# Redesigning a nanobody against a Fictibacillus FeS cluster biogenesis protein

One lysine stands out at this site, a lone positive charge in a patch rich in glutamate. It belongs to the target, an FeS cluster biogenesis domain-containing protein from Fictibacillus, and the binder is a 124-residue nanobody (VHH). All structures and binding effects here are computed, and only experiments could confirm them.

Target sequence (possibly one domain of the protein): MNIKWSGKAREAVNEWLDKKDGVLKLKYDTEGCGCLVSGISALWLVPEPEENDVLAEGADPEIYYDKTTAVFFDENLLIDTNTSGSFVLKSESQILNSRMKLFSSAQ

Starting nanobody: QVQLVESGGGLVQAGGSLRLSCAASRRISSGLPMAWFRQAPGKEREFVAKIKGSGGSTTYGDSVKGRFTISRDKGKNTVYLQMDSLKPEDTAVYYCAASRRVGAGTSPGEYNYWGQGTQVTVSS

Residues are numbered sequentially along each chain, without an antibody numbering scheme. Every change is made in the binder, on the best design so far.

## Step 1: V102I

V102 lies in CDR3. The starting design has no reliable placement on the target, so this valine has no known partners. The V102I variant is predicted to bind less avidly than the start and is dropped. It also lacks a reliable placement, leaving no contacts to explain why the extra carbon is unfavorable.

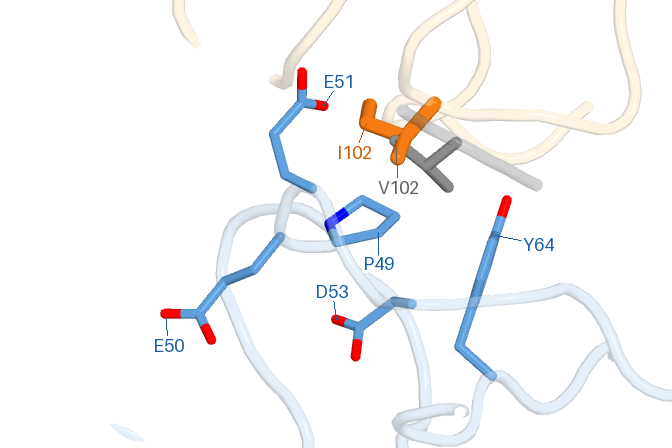
V102I near target P49, E50, E51, D53 and Y64, with the old side chain gray, the new one orange and target residues blue. These views use one predicted model apiece and draw its polar contacts as dashes; the text goes by what most predictions agree on, which may be fewer bonds.

## Step 2: G31F

G31, in CDR1, has no side chain and no known partners. Set against the starting design, G31F has far superior predicted binding and becomes the best design so far. The nanobody now settles into a definite position, with F31 against target E48 and P49. The ring probably supplies a surface that glycine lacks, covering the proline and the nonpolar stem of the glutamate.

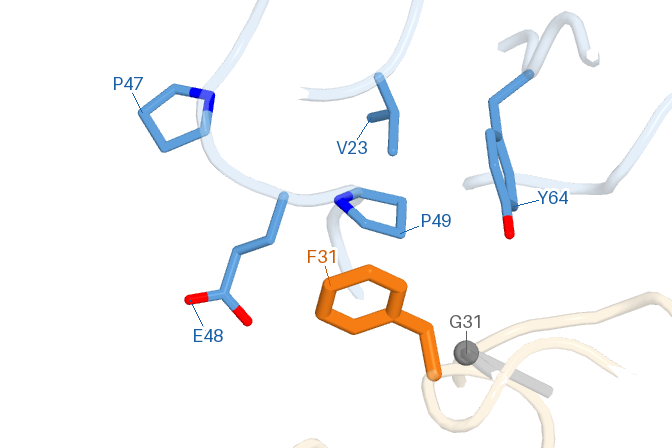
G31F beside target V23, P47, E48, P49 and Y64.

## Step 3: F31M and R101N

F31 rests on target E48 and P49. In CDR3, R101 lies against target V54, with its positive charge close to that of target K67. F31M with R101N: a better binder by prediction, and both changes are carried forward.

M31 keeps the same partners, while N101 only grazes D53 and V54. Relief of the repulsion with K67 is a plausible reason, but the two changes come together and neither can be credited alone.

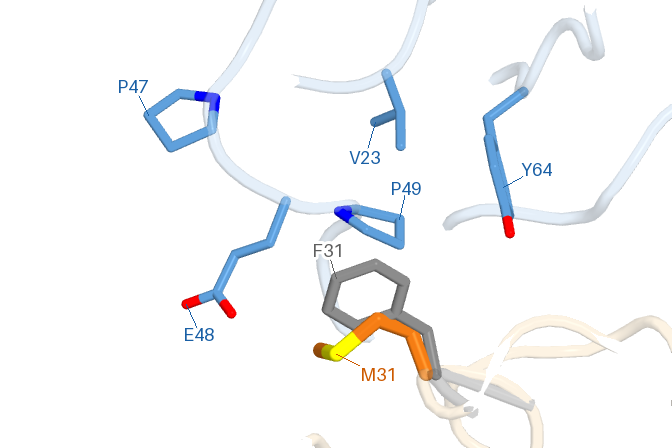
F31M beside target V23, P47, E48, P49 and Y64.

## Step 4: G103D

G103, in CDR3, makes a main-chain hydrogen bond with the backbone of target E51. The G103D variant is predicted to bind much less avidly than the best design so far and is dropped. The complex no longer has a dependable arrangement. Aspartate probably crowds a close backbone approach, and it brings negative charge to an already acidic loop.

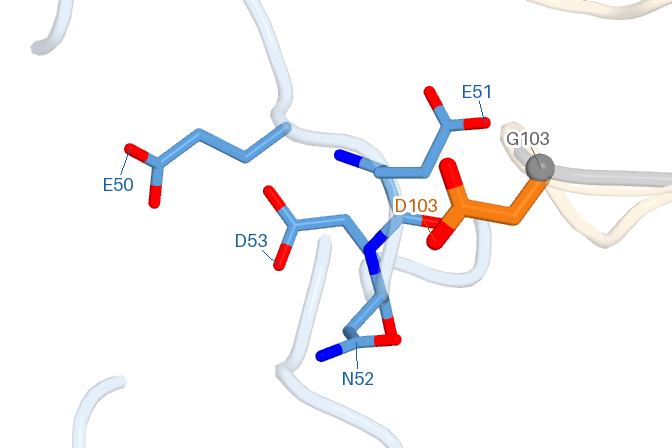
G103D laid onto the earlier design's pose, near target E50, E51, N52 and D53.

## Step 5: P108E

P108 sits later in CDR3 and has no lasting contact with the target. Compared with the best design so far, P108E is indistinguishable in predicted binding, and proline stays. The glutamate finds no steady partner either, so the position seems to lie outside the interface.

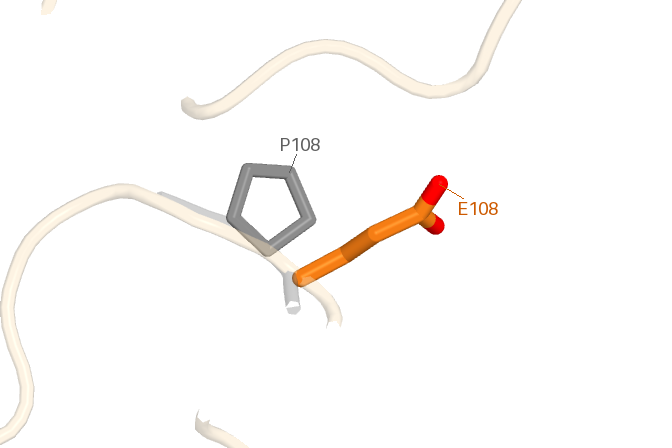
P108E, with no target residue close enough to be drawn.

## Step 6: M31H

M31 lies against target E48 and P49. M31H: a better binder in the model, and the new best design so far. Histidine has the same partners, so the contacts alone do not explain the gain. Its ring may suit this mixed surface, being flat enough to cover a proline and polar enough to sit beside a glutamate.

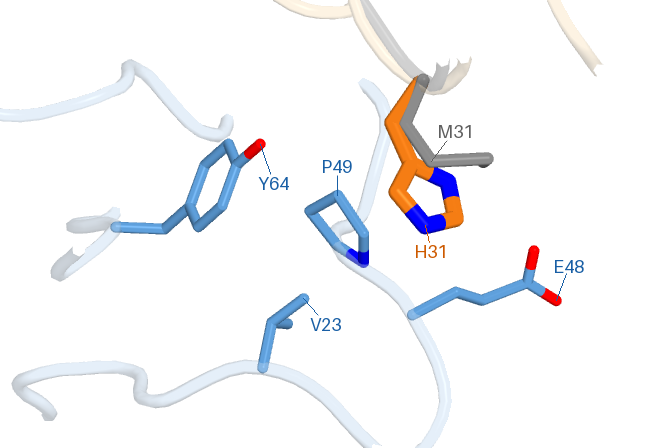
M31H beside target V23, E48, P49 and Y64.

## Step 7: H31F and N101I

H31 covers target E48 and P49, and N101 brushes D53 and V54. The variant with H31F and N101I is expected to bind about as well as the best design so far, and neither change is kept.

F31 additionally reaches target V23, while I101 makes only glancing contact with E51, D53 and V54. The added nonpolar surface brings no net benefit, although a gain at one position could be masking a loss at the other.

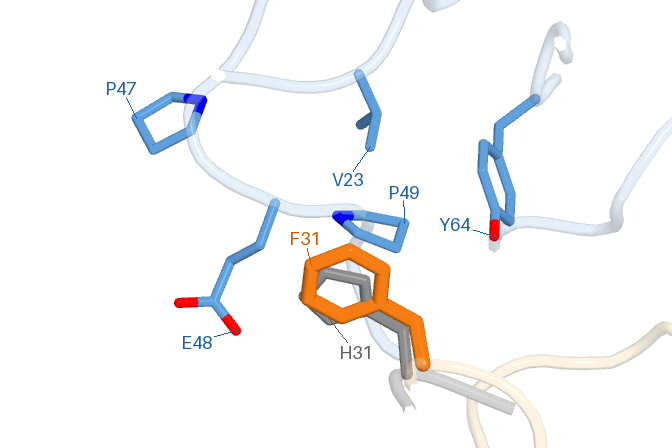
H31F beside target V23, P47, E48, P49 and Y64.

## Step 8: G103D

Aspartate again replaces the glycine whose backbone bonds to target E51, this time with H31 present. Against the best design so far, predicted binding is far inferior, and G103 stays. Once more the nanobody has no reliable placement. The improvement in CDR1 apparently cannot offset an acidic side chain at this spot.

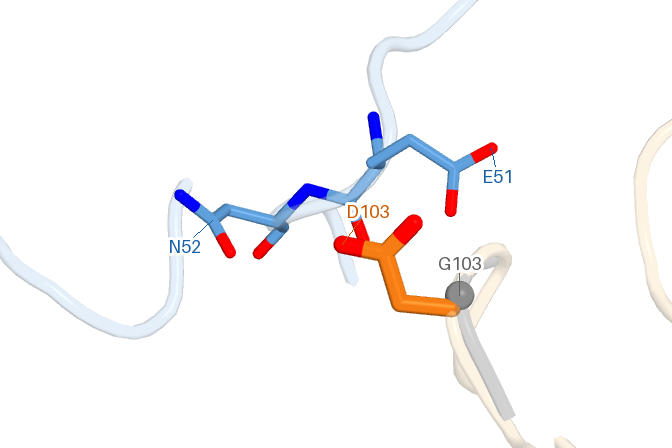
G103D laid onto the earlier design's pose, near target E51 and N52.

## Step 9: N101F

N101 has only light contact with target D53 and V54. N101F: a better binder by prediction, carried forward alongside H31.

The phenyl ring settles against target N52, V54 and K67, bridging a loop, a strand and a helix. It probably fills space that asparagine leaves open. An uncharged ring can also lie along the hydrocarbon stem of a lysine without the repulsion expected for the original arginine.

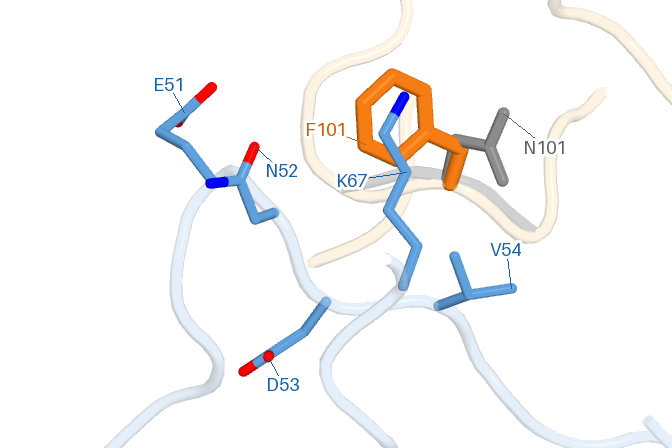
N101F among target E51, N52, D53, V54 and K67.

## Step 10: F101Y

F101 rests against target N52, V54 and K67. The F101Y variant is predicted to bind about as well as the best design so far, so phenylalanine stays. Tyrosine keeps these contacts and adds a hydrogen bond to K67. That bond may merely replace ones the two groups would make with water, leaving the ring as the useful part.

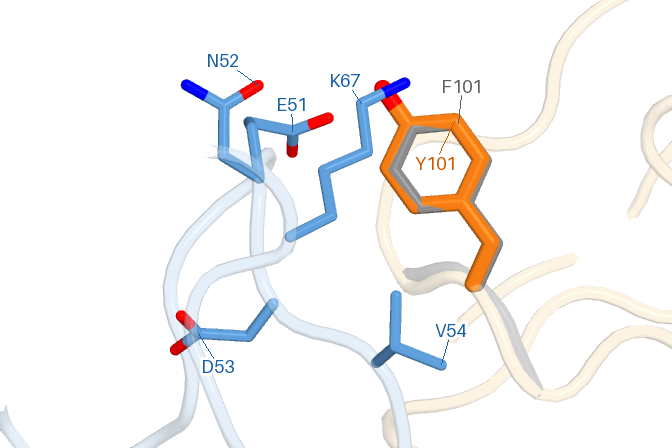
F101Y among target E51, N52, D53, V54 and K67.

## Step 11: S29Q and G103T

S29, in CDR1, hydrogen-bonds to target Y64, and G103 bonds through its backbone to target E51. Set against the best design so far, the double variant has far inferior predicted binding and is dropped.

Q29 has no steady partner, and T103 touches E51 without the backbone bond. Binder K52, in CDR2, loses its salt bridge to E51, and F101 loses contact with target N52. Binder R26 gains a salt bridge to target E62 and binder R100 a hydrogen bond to target Y65, but these evidently do not compensate. The interface seems to shift, and either change could be responsible.

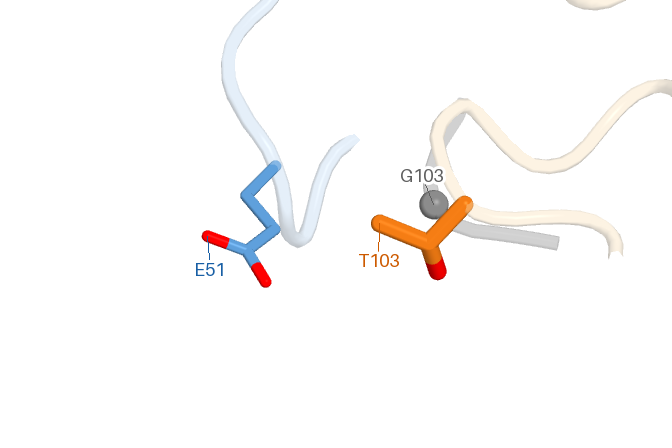
G103T beside target E51.

## Step 12: L32F

L32, in CDR1, meets target L55 in a leucine-to-leucine contact. L32F: a much worse binder in the model, and leucine stays. F32 touches both L55 and target Y64, but binder V102 loses its own contact with Y64. The larger ring may be intruding on space that CDR3 uses, gaining a contact at its neighbor's expense.

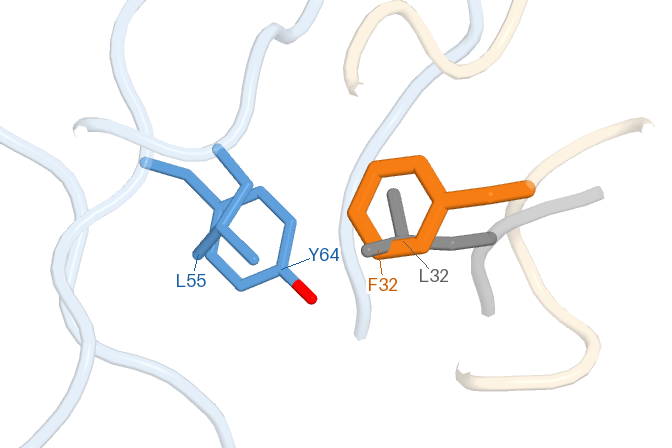
L32F beside target L55 and Y64.

## Step 13: F101K

F101 spans target N52, V54 and K67. The F101K variant is expected to bind much less avidly than the best design so far and is dropped.

The ring's contacts disappear, the new lysine sits close to the like charge of K67, and binder R100 loses its packing against target L55. Lost surface and repulsion probably both contribute. Although the site is acidic overall, this position faces its one basic residue.

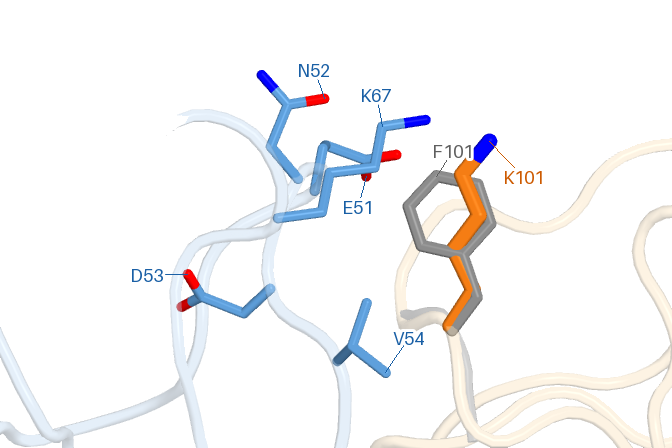
F101K among target E51, N52, D53, V54 and K67.

## Step 14: L32W

Tryptophan replaces L32, the leucine resting on target L55. Compared with the best design so far, L32W has far inferior predicted binding and is not kept. W32 still touches L55, so the contacts do not account for the loss. Taken with L32F, the result suggests that there is too little room for an aromatic ring.

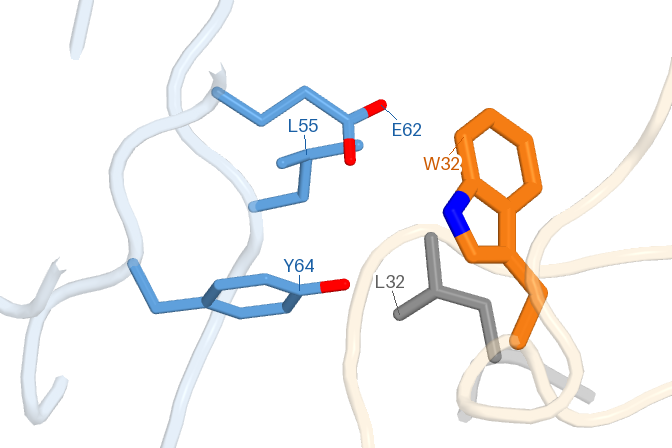
L32W beside target L55, E62 and Y64.

## Step 15: V102R

V102 nestles among target P49, E50, E51, D53 and Y64, and its backbone hydrogen-bonds to that of D53. V102R: a much worse binder by prediction, so valine stays.

Arginine keeps the backbone bond, still touches E50 and E51, and forms a salt bridge with target E48. However, it gives up the packing against P49, D53 and Y64. A compact fit seems to matter more here than charge pairing, which would also agree with the earlier result for isoleucine.

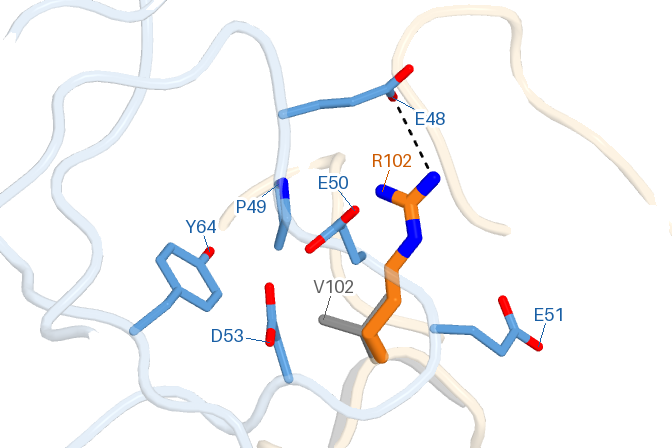
V102R among target E48, P49, E50, E51, D53 and Y64.

## Step 16: F101Y and G103I

F101 contacts target N52, V54 and K67, while G103 makes its backbone bond to target E51. The variant with F101Y and G103I is predicted to bind much less avidly than the best design so far, and both changes are dropped.

Y101 holds V54 and K67 but not N52, and I103 touches E51 without the backbone bond. The salt bridge from binder K52 to E51 is lost, as is the packing of binder R100 against target L55. Since F101Y alone is neutral, G103I is the probable cause. Even an uncharged side chain appears to disrupt the close approach that glycine allows.

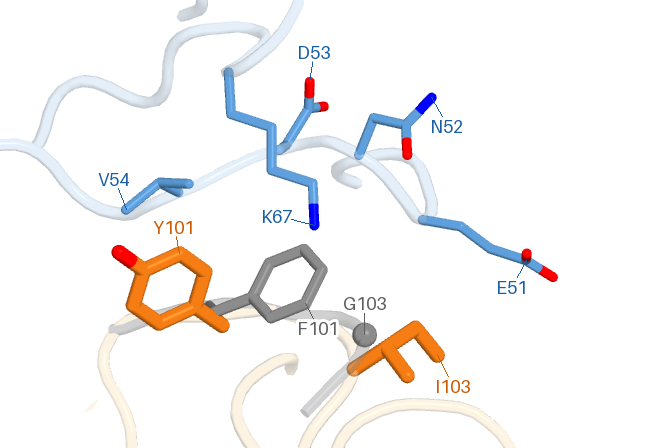
F101Y and G103I near target E51, N52, D53, V54 and K67.

## Step 17: R100L

R100, in CDR3, lies along target V54, L55 and E57. It forms a salt bridge with E57 and hydrogen-bonds to the backbone of L55, including through its own main chain. Set against the best design so far, R100L is indistinguishable in predicted binding, and arginine stays.

Leucine retains the main-chain bond and the packing against L55 and E57. Those shared features probably matter more than the salt bridge, which is lost at no apparent cost.

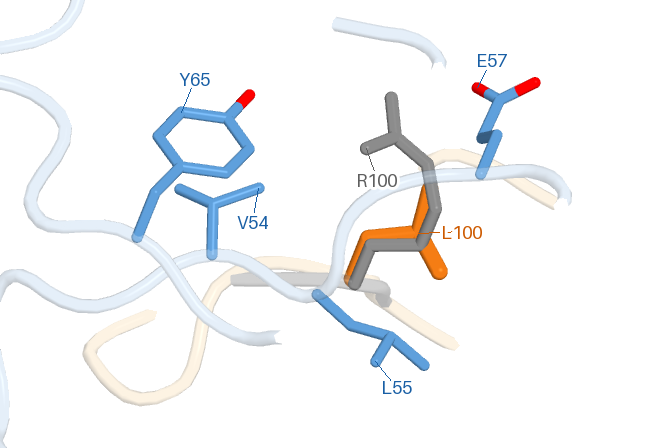
R100L beside target V54, L55, E57 and Y65.

## Step 18: L32V

Valine shortens L32, the side chain that meets target L55. L32V: no appreciable change in predicted binding, and leucine is retained.

V32 only skims L55 and Y64. Elsewhere, binder Y113 gains a hydrogen bond to target E57, and F101 loses contact with target V54. These shifts may balance out, and the position appears to accept a smaller side chain far more readily than a larger one.

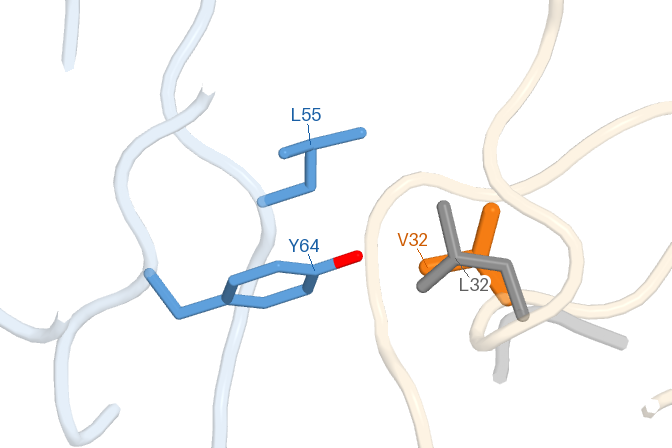
L32V beside target L55 and Y64.

## Step 19: H31N and R100W

H31 covers target E48 and P49, and R100 runs along V54, L55 and E57 with its salt bridge and hydrogen bonds. The variant with H31N and R100W is predicted to bind less avidly than the best design so far and is dropped.

N31 touches P49 but no longer E48. W100 keeps the main-chain bond to L55, lies against L55 and E57, and makes a hydrogen bond to E57 in place of the salt bridge. Binder Y113 and the backbone of binder Q1 also gain hydrogen bonds to E57. Reduced coverage at position 31 could explain the decline, but the tryptophan may equally contribute.

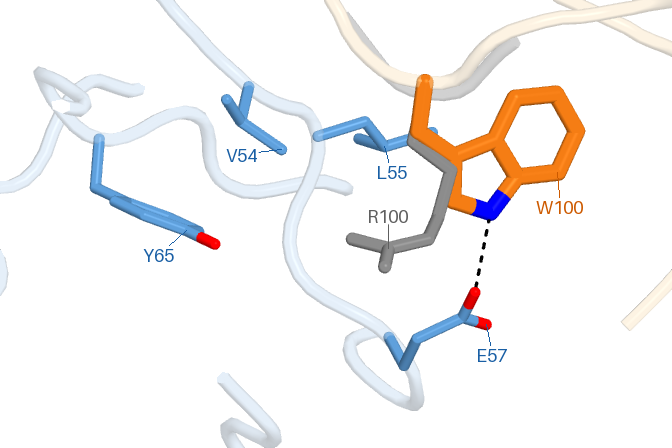
R100W beside target V54, L55, E57 and Y65.

## The best design

The best design overall comes from step 9 and differs from the start by G31H and R101F. It is predicted to bind far better than the starting nanobody, with a confidently modelled interface.

Final nanobody: QVQLVESGGGLVQAGGSLRLSCAASRRISSHLPMAWFRQAPGKEREFVAKIKGSGGSTTYGDSVKGRFTISRDKGKNTVYLQMDSLKPEDTAVYYCAASRFVGAGTSPGEYNYWGQGTQVTVSS

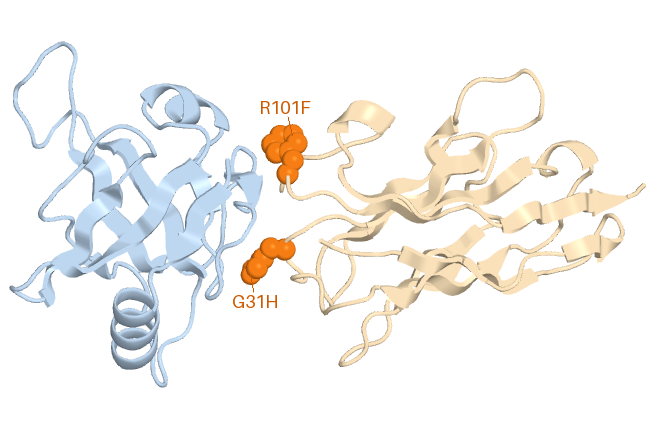
The whole final complex, with the target pale blue, the binder pale orange and the side chains that differ from the start as orange spheres.

## What this target wants from a binder

The predictions favor an interface built on binder positions 100 to 103, whose backbone bonds to target L55, D53 and E51. Position 100 accepts arginine or leucine. Position 101 does best with an uncharged aromatic ring, phenylalanine or tyrosine, against target N52, V54 and K67. Position 102 favors compact valine, and position 103 favors glycine over every replacement tried.

In CDR1, the predictions favor a substantial side chain at position 31 to cover target E48 and P49, with histidine ahead of methionine and phenylalanine also serving. Position 32 suits leucine or valine beside target L55. The best design also keeps the hydrogen bond from binder S29 to target Y64 and the salt bridge from binder K52 to target E51, though neither is tested alone.

The features to avoid are positive charge facing target K67, aromatic bulk at position 32, longer side chains at 102, and acidic or branched ones at 103. In these models, an extra salt bridge or hydrogen bond does not make up for disturbing the close fit along the target's loop and strand.